A tryptophan on a short helix is the landmark of this site on a Hedgehog/Intein (Hint) domain-containing protein from Roseobacteraceae. The binder is a 71-residue minibinder with a leading loop and two helices. Nothing here is measured: all structures and effects on binding are model predictions.

Target, possibly one domain of the protein: MKPNTVGRAGGQSPLSHPYSTPMDDIGFLSGTILLTQDGEMPVEFISAGDKIITRDAGFVKVQGVTRGLLTTRAISFAAGSLGDTRPDQDLILPAGQPVLIRDWRAKAMFGAPQAMVRADALLDGEFIRDLGEQEMELFQLRFDSSHILYAGGLELGAQTLAAEIRPAA

Starting binder: QEEFENYGGITIPAPGSPRDRLIALIKAYEAKKKEAKDDSPESRRELRQMERFIEYLFERLLEEEEEEEEQ

Structure prediction before any mutation:
């Protein structure tokens, strides 16, 4: 039996590569605590113009916040599942959310002291588990360039603005 | 105009073969076991996490072989 529609989406996306992160499987759930210039703040209270602490660049201004209801795979991280106290409490991330790893996983799998990987690349079936597709309200913080944020007790990647820089604008 | 993103100079590594990753993890696990001379709760937790990850990847490899057979 053949699909009746050709197009994007569905299970027929031929150009995806294994480490691409589509926009519809990244972001932070309501209640996720971020480190900001003014201290810890739940993500739903962050607005454009707020300054967020980043691992790579110090304080950086948020250029925009996208909020949406998305259905995607949810990955559960038990507290401490990435070593030490990371995350500092149970955390759920969408499957494509970039996560910084700096423990034995980075050296063993990539020969490097650290690496950014998709949340679903960290599944171990017990401490980091696939909850399947979930409808989630996700917040996506946008910046002028990609940054590493402190969120939920982890170091998590944040997307750049898809800004088309227009000289005449 | 779309390009790969990196994060503060940290690149997303290309995926390696699942089998190579499993082998590397097993080597790391054996080395960590040798270093964990005491029996602290922290050492036991880390070793258990490594064991679970190795088991998970092995199960995924078996499932992928079964799916390929159906094609």
């Amino acid at each position: 039996m053949k699909p009746n529609t050709v197009g994007r989406a569905g299970g027929q996306s031929p150009l995806s590569h294994p480490y691409s992160t589509p926009m519809d499987d990244i972001g932070f759930l309501s209640g996720t605590i971020l480190l900001t210039q003014d201290g810890e703040m739940p993500v739903e209270f962050i607005s454009a113009g707020d300054k967020i602490i980043t691992r790579d660049a110090g304080f950086v201004k948020v250029q925009g916040v996208t909020r949406g209801l998305l259905t995607t795979r949810a990955i559960s991280f038990a507290a401490g599942s990435l070593g030490d106290t990371r995350p500092d409490q149970d955390l759920i991330l969408p499957a494509g959310q970039p996560v910084l790893i700096r423990d034995w996983r980075a050296k063993a799998m990539f020969g490097a002291p650290q690496a950014m990987v998709r949340a679903d690349a960290l599944l171990d079936g017990e401490f980091i588990r696939d909850l399947g597709e979930q409808e989630m309200e996700l917040f996506q913080l946008r910046f002028d360039s990609s940054h590493i944020l402190y969120a939920g007790g982890l170091e998590l990647g944040a997307q750049t603005l898809a800004a088309e820089i227009r000289p005449a604008a | 105009q779309e390009e790969f993103e990196n994060y503060g100079g940290i690149t997303i590594p290309a995926p390696g073969s699942p089998r190579d990753r499993l082998i590397a993890l097993i080597k790391a696990y054996e080395a960590k076991k040798k270093e964990a001379k005491d029996d602290s709760p922290e050492s036991r937790r880390e070793l258990r996490q490594m064991e679970r990850f190795i088991e998970y990847l092995f199960e995924r490899l078996l499932e992928e072989e079964e799916e390929e057979e159906e094609q």

Each trial makes replacements in the reference, the best binder so far.

## Trial 1

Q: What is the predicted effect of L61I on binding?

A: Neutral. Neither leucine nor isoleucine keeps a steady target contact from this spot on the binder's second helix. The starting design remains the reference.

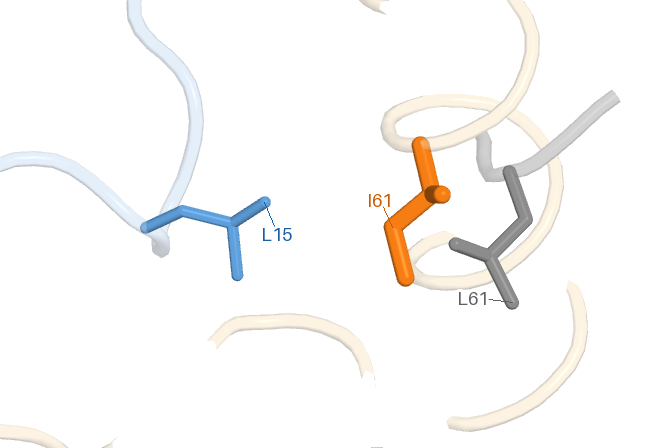
L61I near target Leu15, with old side chains gray, new ones orange and target residues blue. Throughout, dashed lines are the polar contacts of just the one model drawn; some don't hold up in repeat predictions, and the text doesn't count them.

## Trial 2

Q: Is P13M expected to improve, impair or maintain binding?

A: It likely improves binding, and becomes the reference. In the binder's loop, Pro13 lies against target Phe110 and Ala115. Met13 keeps Phe110, reaches target Ser16 and forms a backbone-to-backbone hydrogen bond with target Met116 as the pose shifts. Proline has no backbone NH to donate, so replacing it plausibly lets the loop pair with the target's strand.

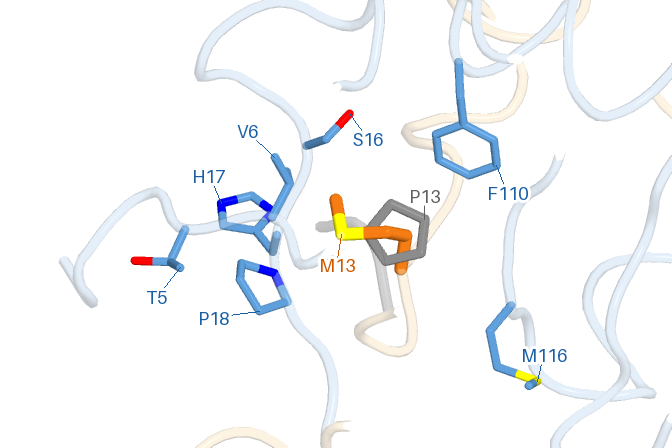
P13M with target Ser16, Phe110 and Met116, the old binder laid onto the new pose.

## Trial 3

Q: Does E5R+I12L+G16P reduce the binder's predicted hold on the target?

A: No, the modelled hold becomes firmer, and all three loop replacements join the reference. Arg5 adds a hydrogen bond to target Gln159, while binder Tyr7 loses its own. Leu12 keeps isoleucine's contacts with target Tyr19, Pro98, Met116 and Val117, though not the backbone bond to Tyr19. Pro16 meets target Met109 and Phe110, where glycine had no steady contact. Added nonpolar contact and a stiffer loop may help, but no replacement is isolated.

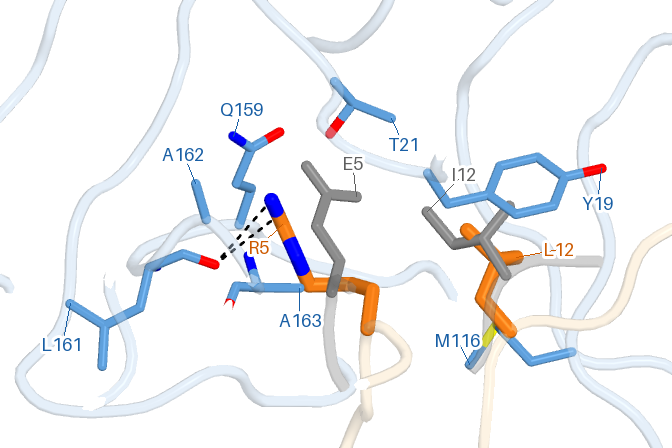
I12L and E5R with target Tyr19, Met116 and Gln159.

## Trial 4

Q: What outcome for binding would you anticipate from I10T+T11E+E46I?

A: Essentially no predicted change, so the reference stays. In the binder's loop, Thr10 gives up isoleucine's contact with target Leu100 but hydrogen-bonds to target Gln114, perhaps an even trade. Position 11 only grazes target Met116 either way. On the second helix, Ile46 rests against target Trp104 as glutamate did.

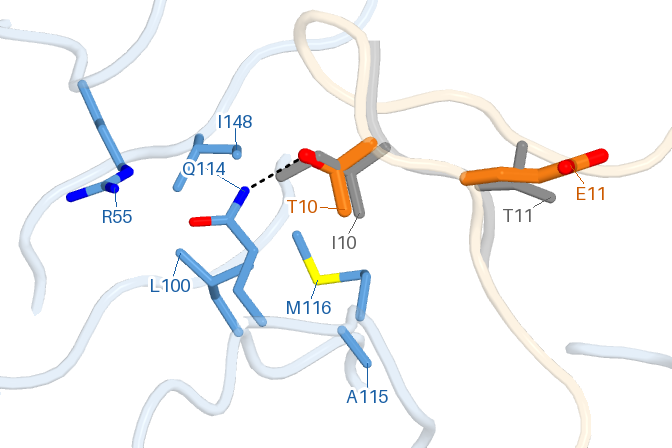
I10T and T11E with target Leu100, Gln114 and Met116.

## Trial 5

Q: Which direction does predicted binding move with A28F?

A: Nowhere; it stays flat and the reference is kept. Ala28, on the binder's first helix, only brushes target Ala108. Phenylalanine lies against target Trp104, Lys107 and Ala108, so there is room for a ring, but the added contact brings no evident benefit.

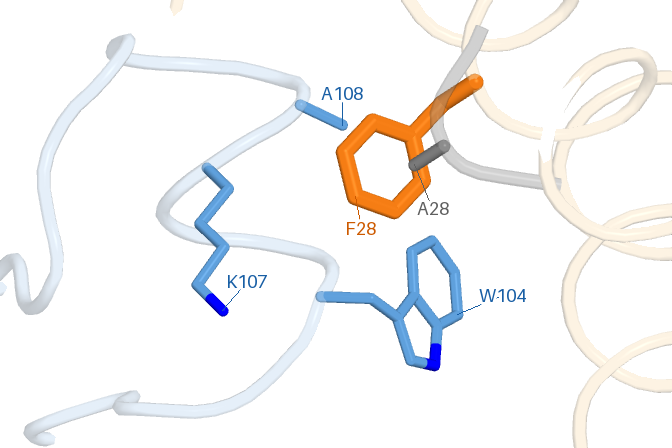
A28F with target Trp104, Lys107 and Ala108.

## Trial 6

Q: What is the predicted effect of Y7V+P16F+R21L?

A: Neutral, and none is kept. Binder Tyr7 spans target Pro98, Met116, Ser146 to Ile148, Gly157 and Ala158; the smaller valine reaches just Met116, Gly157 and Gln159. Phe16 preserves proline's contacts. On the first helix, Leu21 stays against target Met109 but loses arginine's hydrogen bond to the target's Ala121 backbone. The pose shifts, and new backbone hydrogen bonds from binder Asn6 and Gly8 to target Ser146 may compensate.

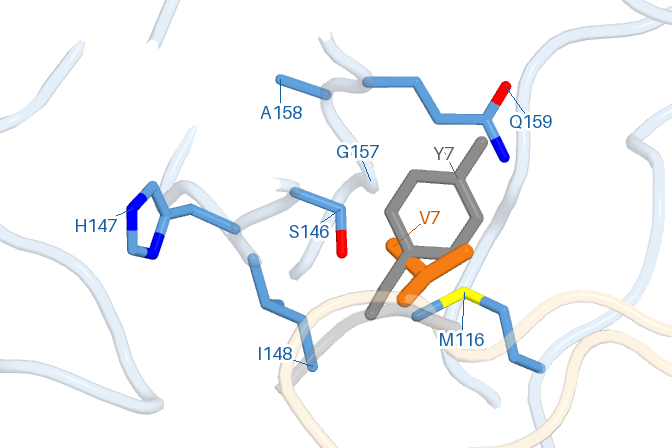
Y7V with target Met116, Ser146, Gly157 and Gln159.

## Trial 7

Q: Is F4V+P16A+L25N expected to improve, impair or maintain binding?

A: It likely impairs binding, so the reference stays. Binder position 4 has no steady contact either way. Ala16 loses target Met109 and Phe110, which proline and phenylalanine both reach. On the first helix, Leu25 sits against target Trp104, whereas polar Asn25 merely skims it. Thinner cover of this hydrophobic patch is a plausible cause, though the two losses cannot be separated.

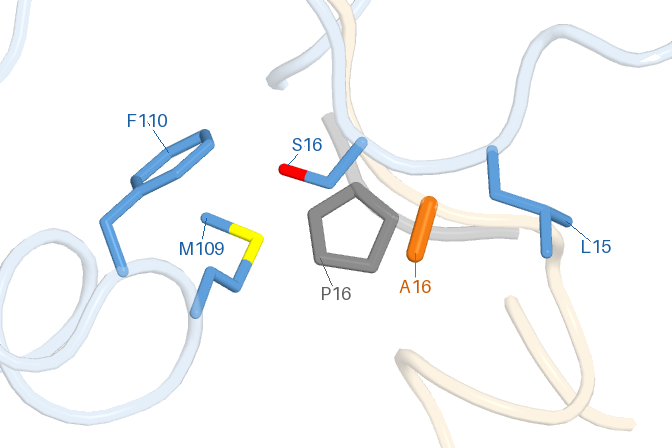
P16A with target Met109 and Phe110.

## Trial 8

Q: Does I10L+Y56T reduce the binder's predicted hold on the target?

A: Yes, the modelled hold is reduced, and both are dropped. Binder Leu10 loses target Leu100 and Ala115. On the second helix, Tyr56 lies across target Leu123, Asp124 and Gly125, while threonine offers only a hydrogen bond to the Asp124 backbone. Thr10 also lost Leu100 without apparent cost, which casts suspicion on the missing ring, though leucine's shape may contribute.

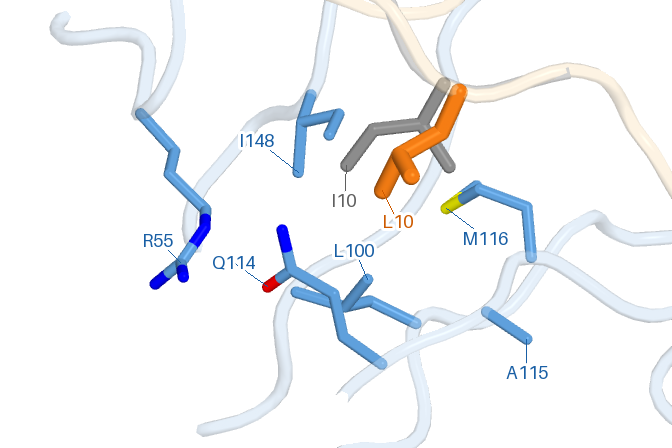
I10L with target Leu100, Gln114, Ala115 and Met116.

## Trial 9

Q: What outcome for binding would you anticipate from L12H?

A: A predicted decline, so the reference keeps Leu12. Histidine retains target Pro98, Met116 and Val117 but loses target Tyr19, and binder Tyr7 slips off target Ala158. A polar ring probably suits these nonpolar neighbours less well than leucine or isoleucine does.

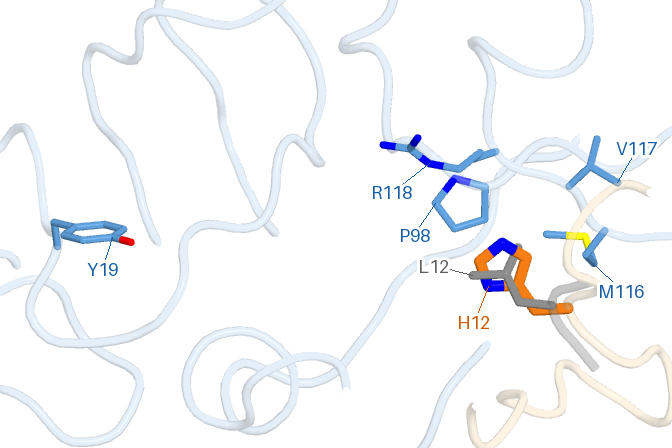
L12H with target Tyr19, Pro98, Met116 and Val117.

## Trial 10

Q: Which direction does predicted binding move with Y7F?

A: It stays level, and the reference is unchanged. Binder Phe7 keeps most of tyrosine's contacts, losing target His147 and Ile148, and binder Ile10 picks up Ile148. The hydroxyl appears dispensable.

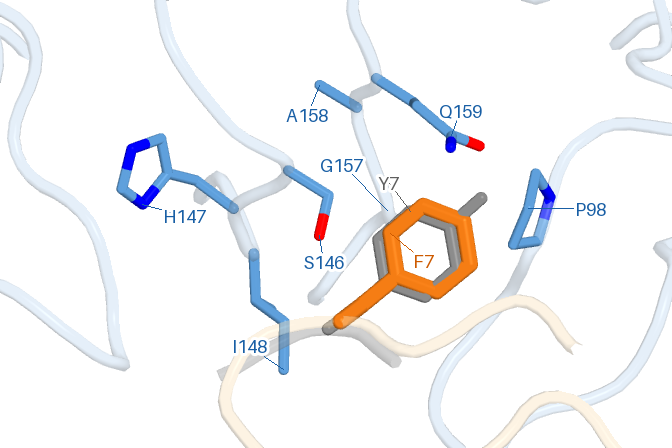
Y7F with target Pro98, His147, Ile148 and Gly157.

## Trial 11

Q: What is the predicted effect of E68G?

A: Neutral, and it is not kept. Near the end of the binder's second helix, neither glutamate nor glycine touches the target steadily.

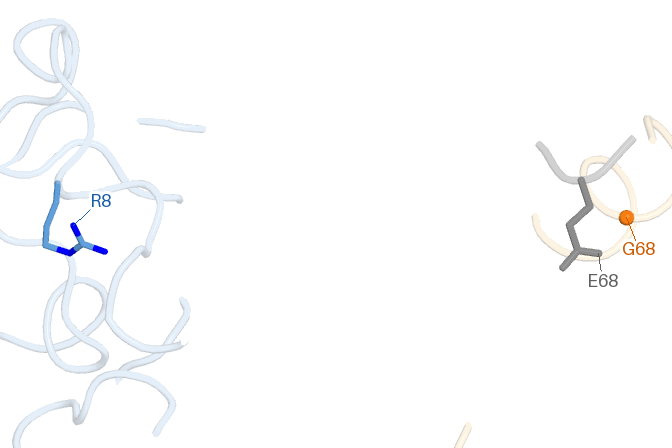
E68G near target Arg8.

## Trial 12

Q: Is A24G+L25V expected to improve, impair or maintain binding?

A: It likely improves binding, and the pair enters the reference. On the binder's first helix, Gly24 grazes target Ala108 as alanine did, and Val25 takes over leucine's contact with target Trp104. Smaller side chains might let the helix settle more comfortably, but the contacts do not explain the gain.

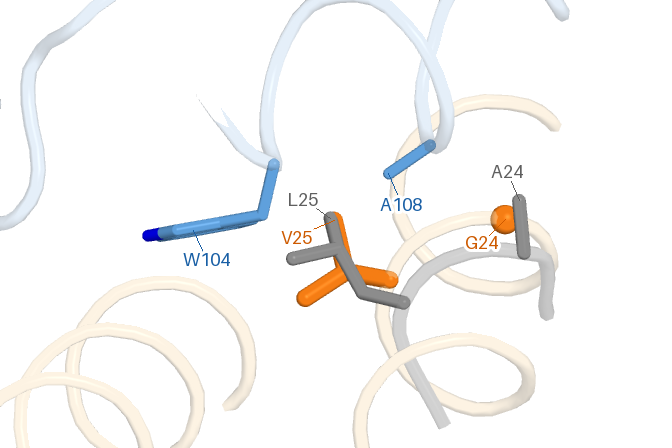
L25V and A24G with target Trp104 and Ala108.

## Trial 13

Q: Does F58I reduce the binder's predicted hold on the target?

A: No, the modelled hold is unaffected, and the reference stays. This position on the binder's second helix makes no steady target contact with either side chain.

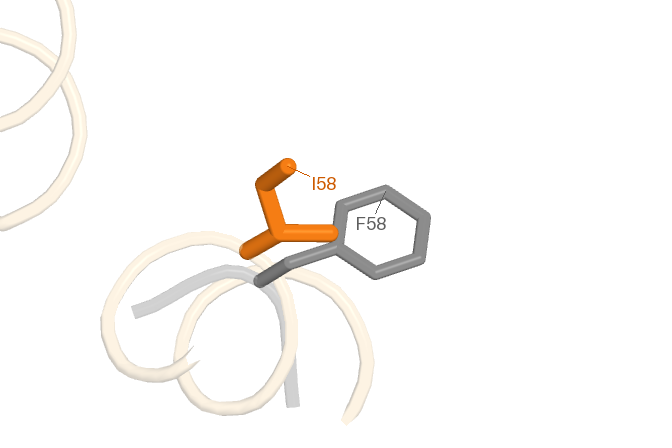
F58I, with no target residue close enough to draw.

## Trial 14

Q: What outcome for binding would you anticipate from E46Y+Q49R?

A: A large predicted decline, so both second-helix replacements are discarded. Tyr46 touches target Trp104, as glutamate did. Arg49 keeps target Phe127 but trades glutamine's hydrogen bond to the target's Ser81 backbone for one to Gly80. Binder Arg21 also loses its bond to target Ala121. These small changes hardly explain the drop; crowding, or positive charge near target Arg105, might.

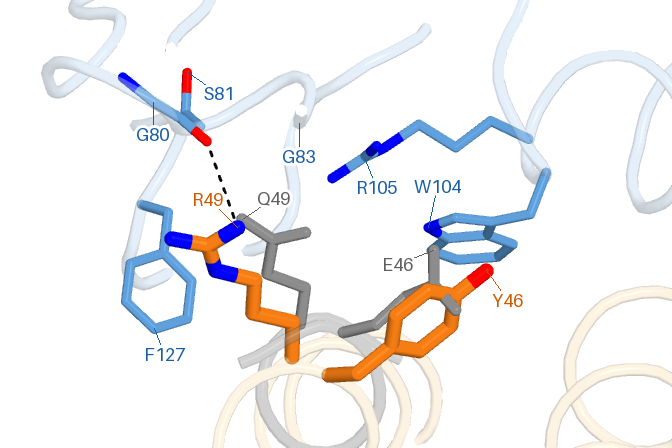
Q49R and E46Y with target Gly80, Ser81, Trp104, Arg105 and Phe127.

## Trial 15

Q: Which direction does predicted binding move with M13Y+D20V+G24N?

A: Downward, and the reference stands. Binder Met13 contacts target Ser16, His17, Pro18 and Phe110; tyrosine makes only glancing contacts and loses the backbone bond to target Met116 as the pose shifts. On the first helix, Val20 loses aspartate's contact with target Leu15, while Asn24 hydrogen-bonds to the target's Ala108 backbone. Tyrosine has a backbone NH too, so its bulk may be disturbing the pairing, although its two companions could share the blame.

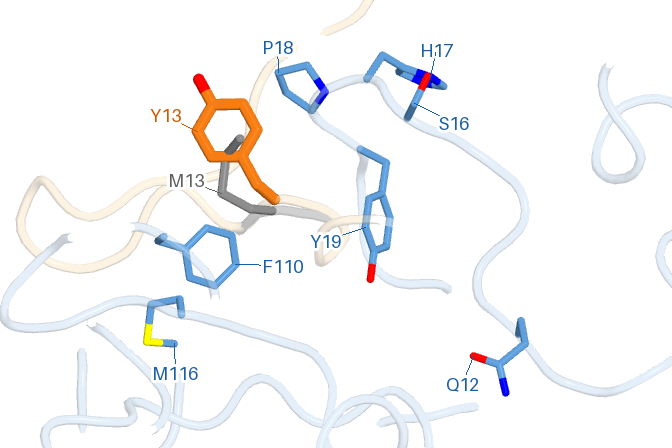
M13Y with target Ser16, His17, Pro18, Phe110 and Met116.

## Trial 16

Q: What is the predicted effect of E3R+R21F+Q49K?

A: Negative, so none is kept. Binder Arg3 gains a hydrogen bond to the target's Glu164 backbone. Phe21 keeps target Met109 but loses the bond to target Ala121, and Lys49 switches from target Ser81 to Gly80, as arginine did. The pose shifts, pulling binder Glu46 off target Trp104 and binder Phe53 off Met109. Both positive replacements at 49 thus accompany declines, though neither is tested alone.

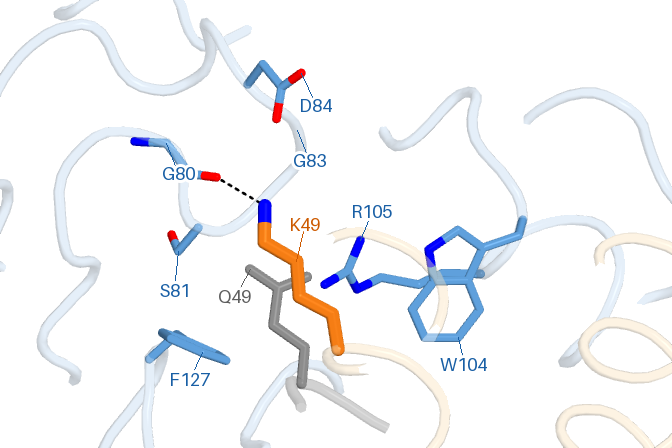
Q49K with target Gly80, Ser81, Arg105 and Phe127.

## Trial 17

Q: Is D20E+R52A+F53Q expected to improve, impair or maintain binding?

A: It likely improves binding, and all three join the reference. Binder Glu20 loses aspartate's contact with target Leu15. On the second helix, Ala52 gives up arginine's salt bridge to target Glu126 but lies against Asp124, Glu126 and Phe127, and binder Arg48 takes over the bridge. Gln53 keeps phenylalanine's contacts with target Trp104, Met109 and Asp124 and hydrogen-bonds to the target's Leu123 backbone. An amide may suit this meeting of nonpolar side chains and exposed backbone, but the credit belongs to the set.

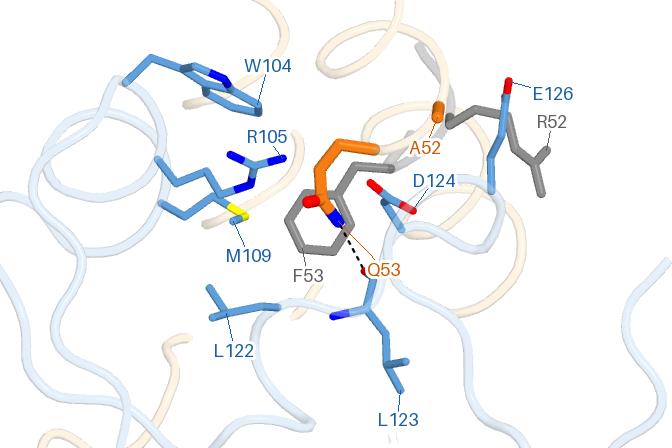
F53Q and R52A with target Trp104, Met109, Leu123, Asp124 and Glu126.

## Trial 18

Q: Does N6R reduce the binder's predicted hold on the target?

A: No, the modelled hold is about the same, and the reference stays. Both asparagine and arginine only brush target Ser146 from the binder's loop, so the added charge seems to find no partner.

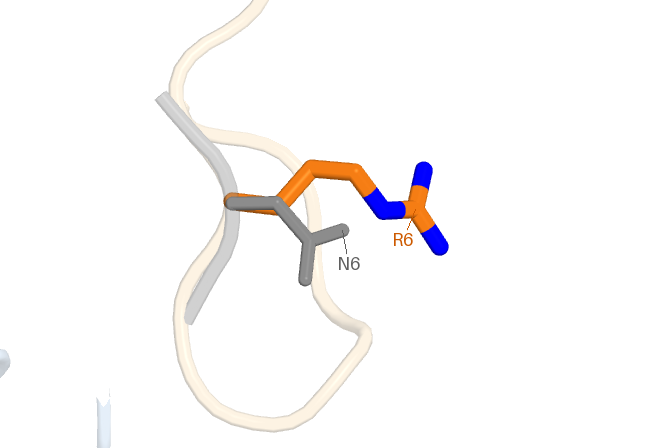
N6R, with no target residue close enough to draw.

## Trial 19

Q: What outcome for binding would you anticipate from T11P+P15A+A28F?

A: Essentially no predicted change, and the reference is retained. Binder Pro11 grazes target Met116 as threonine did, and Ala15 loosens proline's contact with target Ala121. Phe28 again reaches target Lys107 and Ala108 without evident benefit.

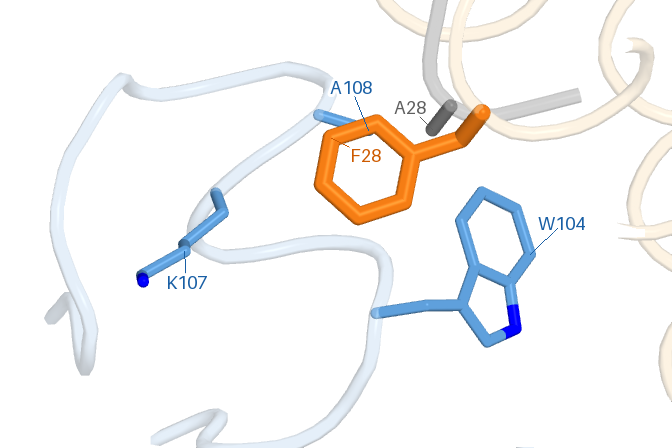
A28F with target Trp104, Lys107 and Ala108.

## What the predictions favor

The best design comes from trial 17 and carries E5R+I12L+P13M+G16P+D20E+A24G+L25V+R52A+F53Q. It is predicted to bind far better than the start, with a confidently modelled interface.

Final binder: QEEFRNYGGITLMAPPSPRERLIGVIKAYEAKKKEAKDDSPESRRELRQMEAQIEYLFERLLEEEEEEEEQ

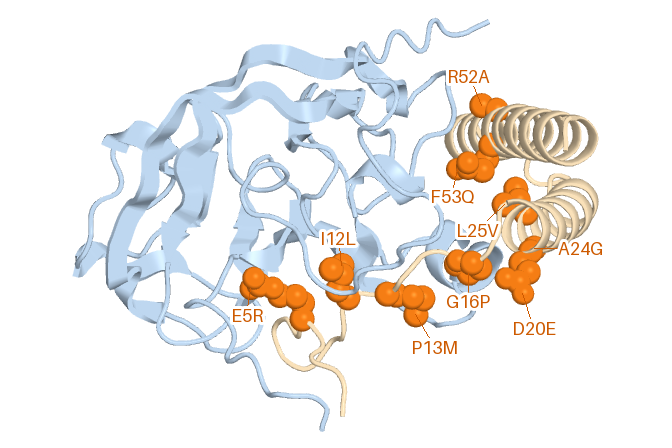
The final complex, target pale blue and binder pale orange, with side chains that differ from the start as orange spheres.

In the binder's loop, the predictions favor an aliphatic residue at 12 against target Pro98, Met116 and Val117, and methionine at 13, its backbone paired with Met116. Proline or phenylalanine at 16 covers target Phe110. Positions 7 and 10 make many contacts but tolerate some change.

On the helices, they favor a compact nonpolar residue at 25 against target Trp104 and Met109, with little bulk at 24. Binder Glu46 and Met50 also flank Trp104. Along the target's stretch from Leu123 to Phe127, the preferred set is Arg48 for the salt bridge, neutral Gln49, small Ala52, hydrogen-bonding Gln53 and aromatic Tyr56. Most of these preferences are inferred from grouped replacements.

The clearest thing to avoid is histidine at 12. Tyrosine at 13 or 46, alanine at 16, asparagine at 25, positive charge at 49 and threonine at 56 are suspect, each appearing only in combinations predicted to weaken binding.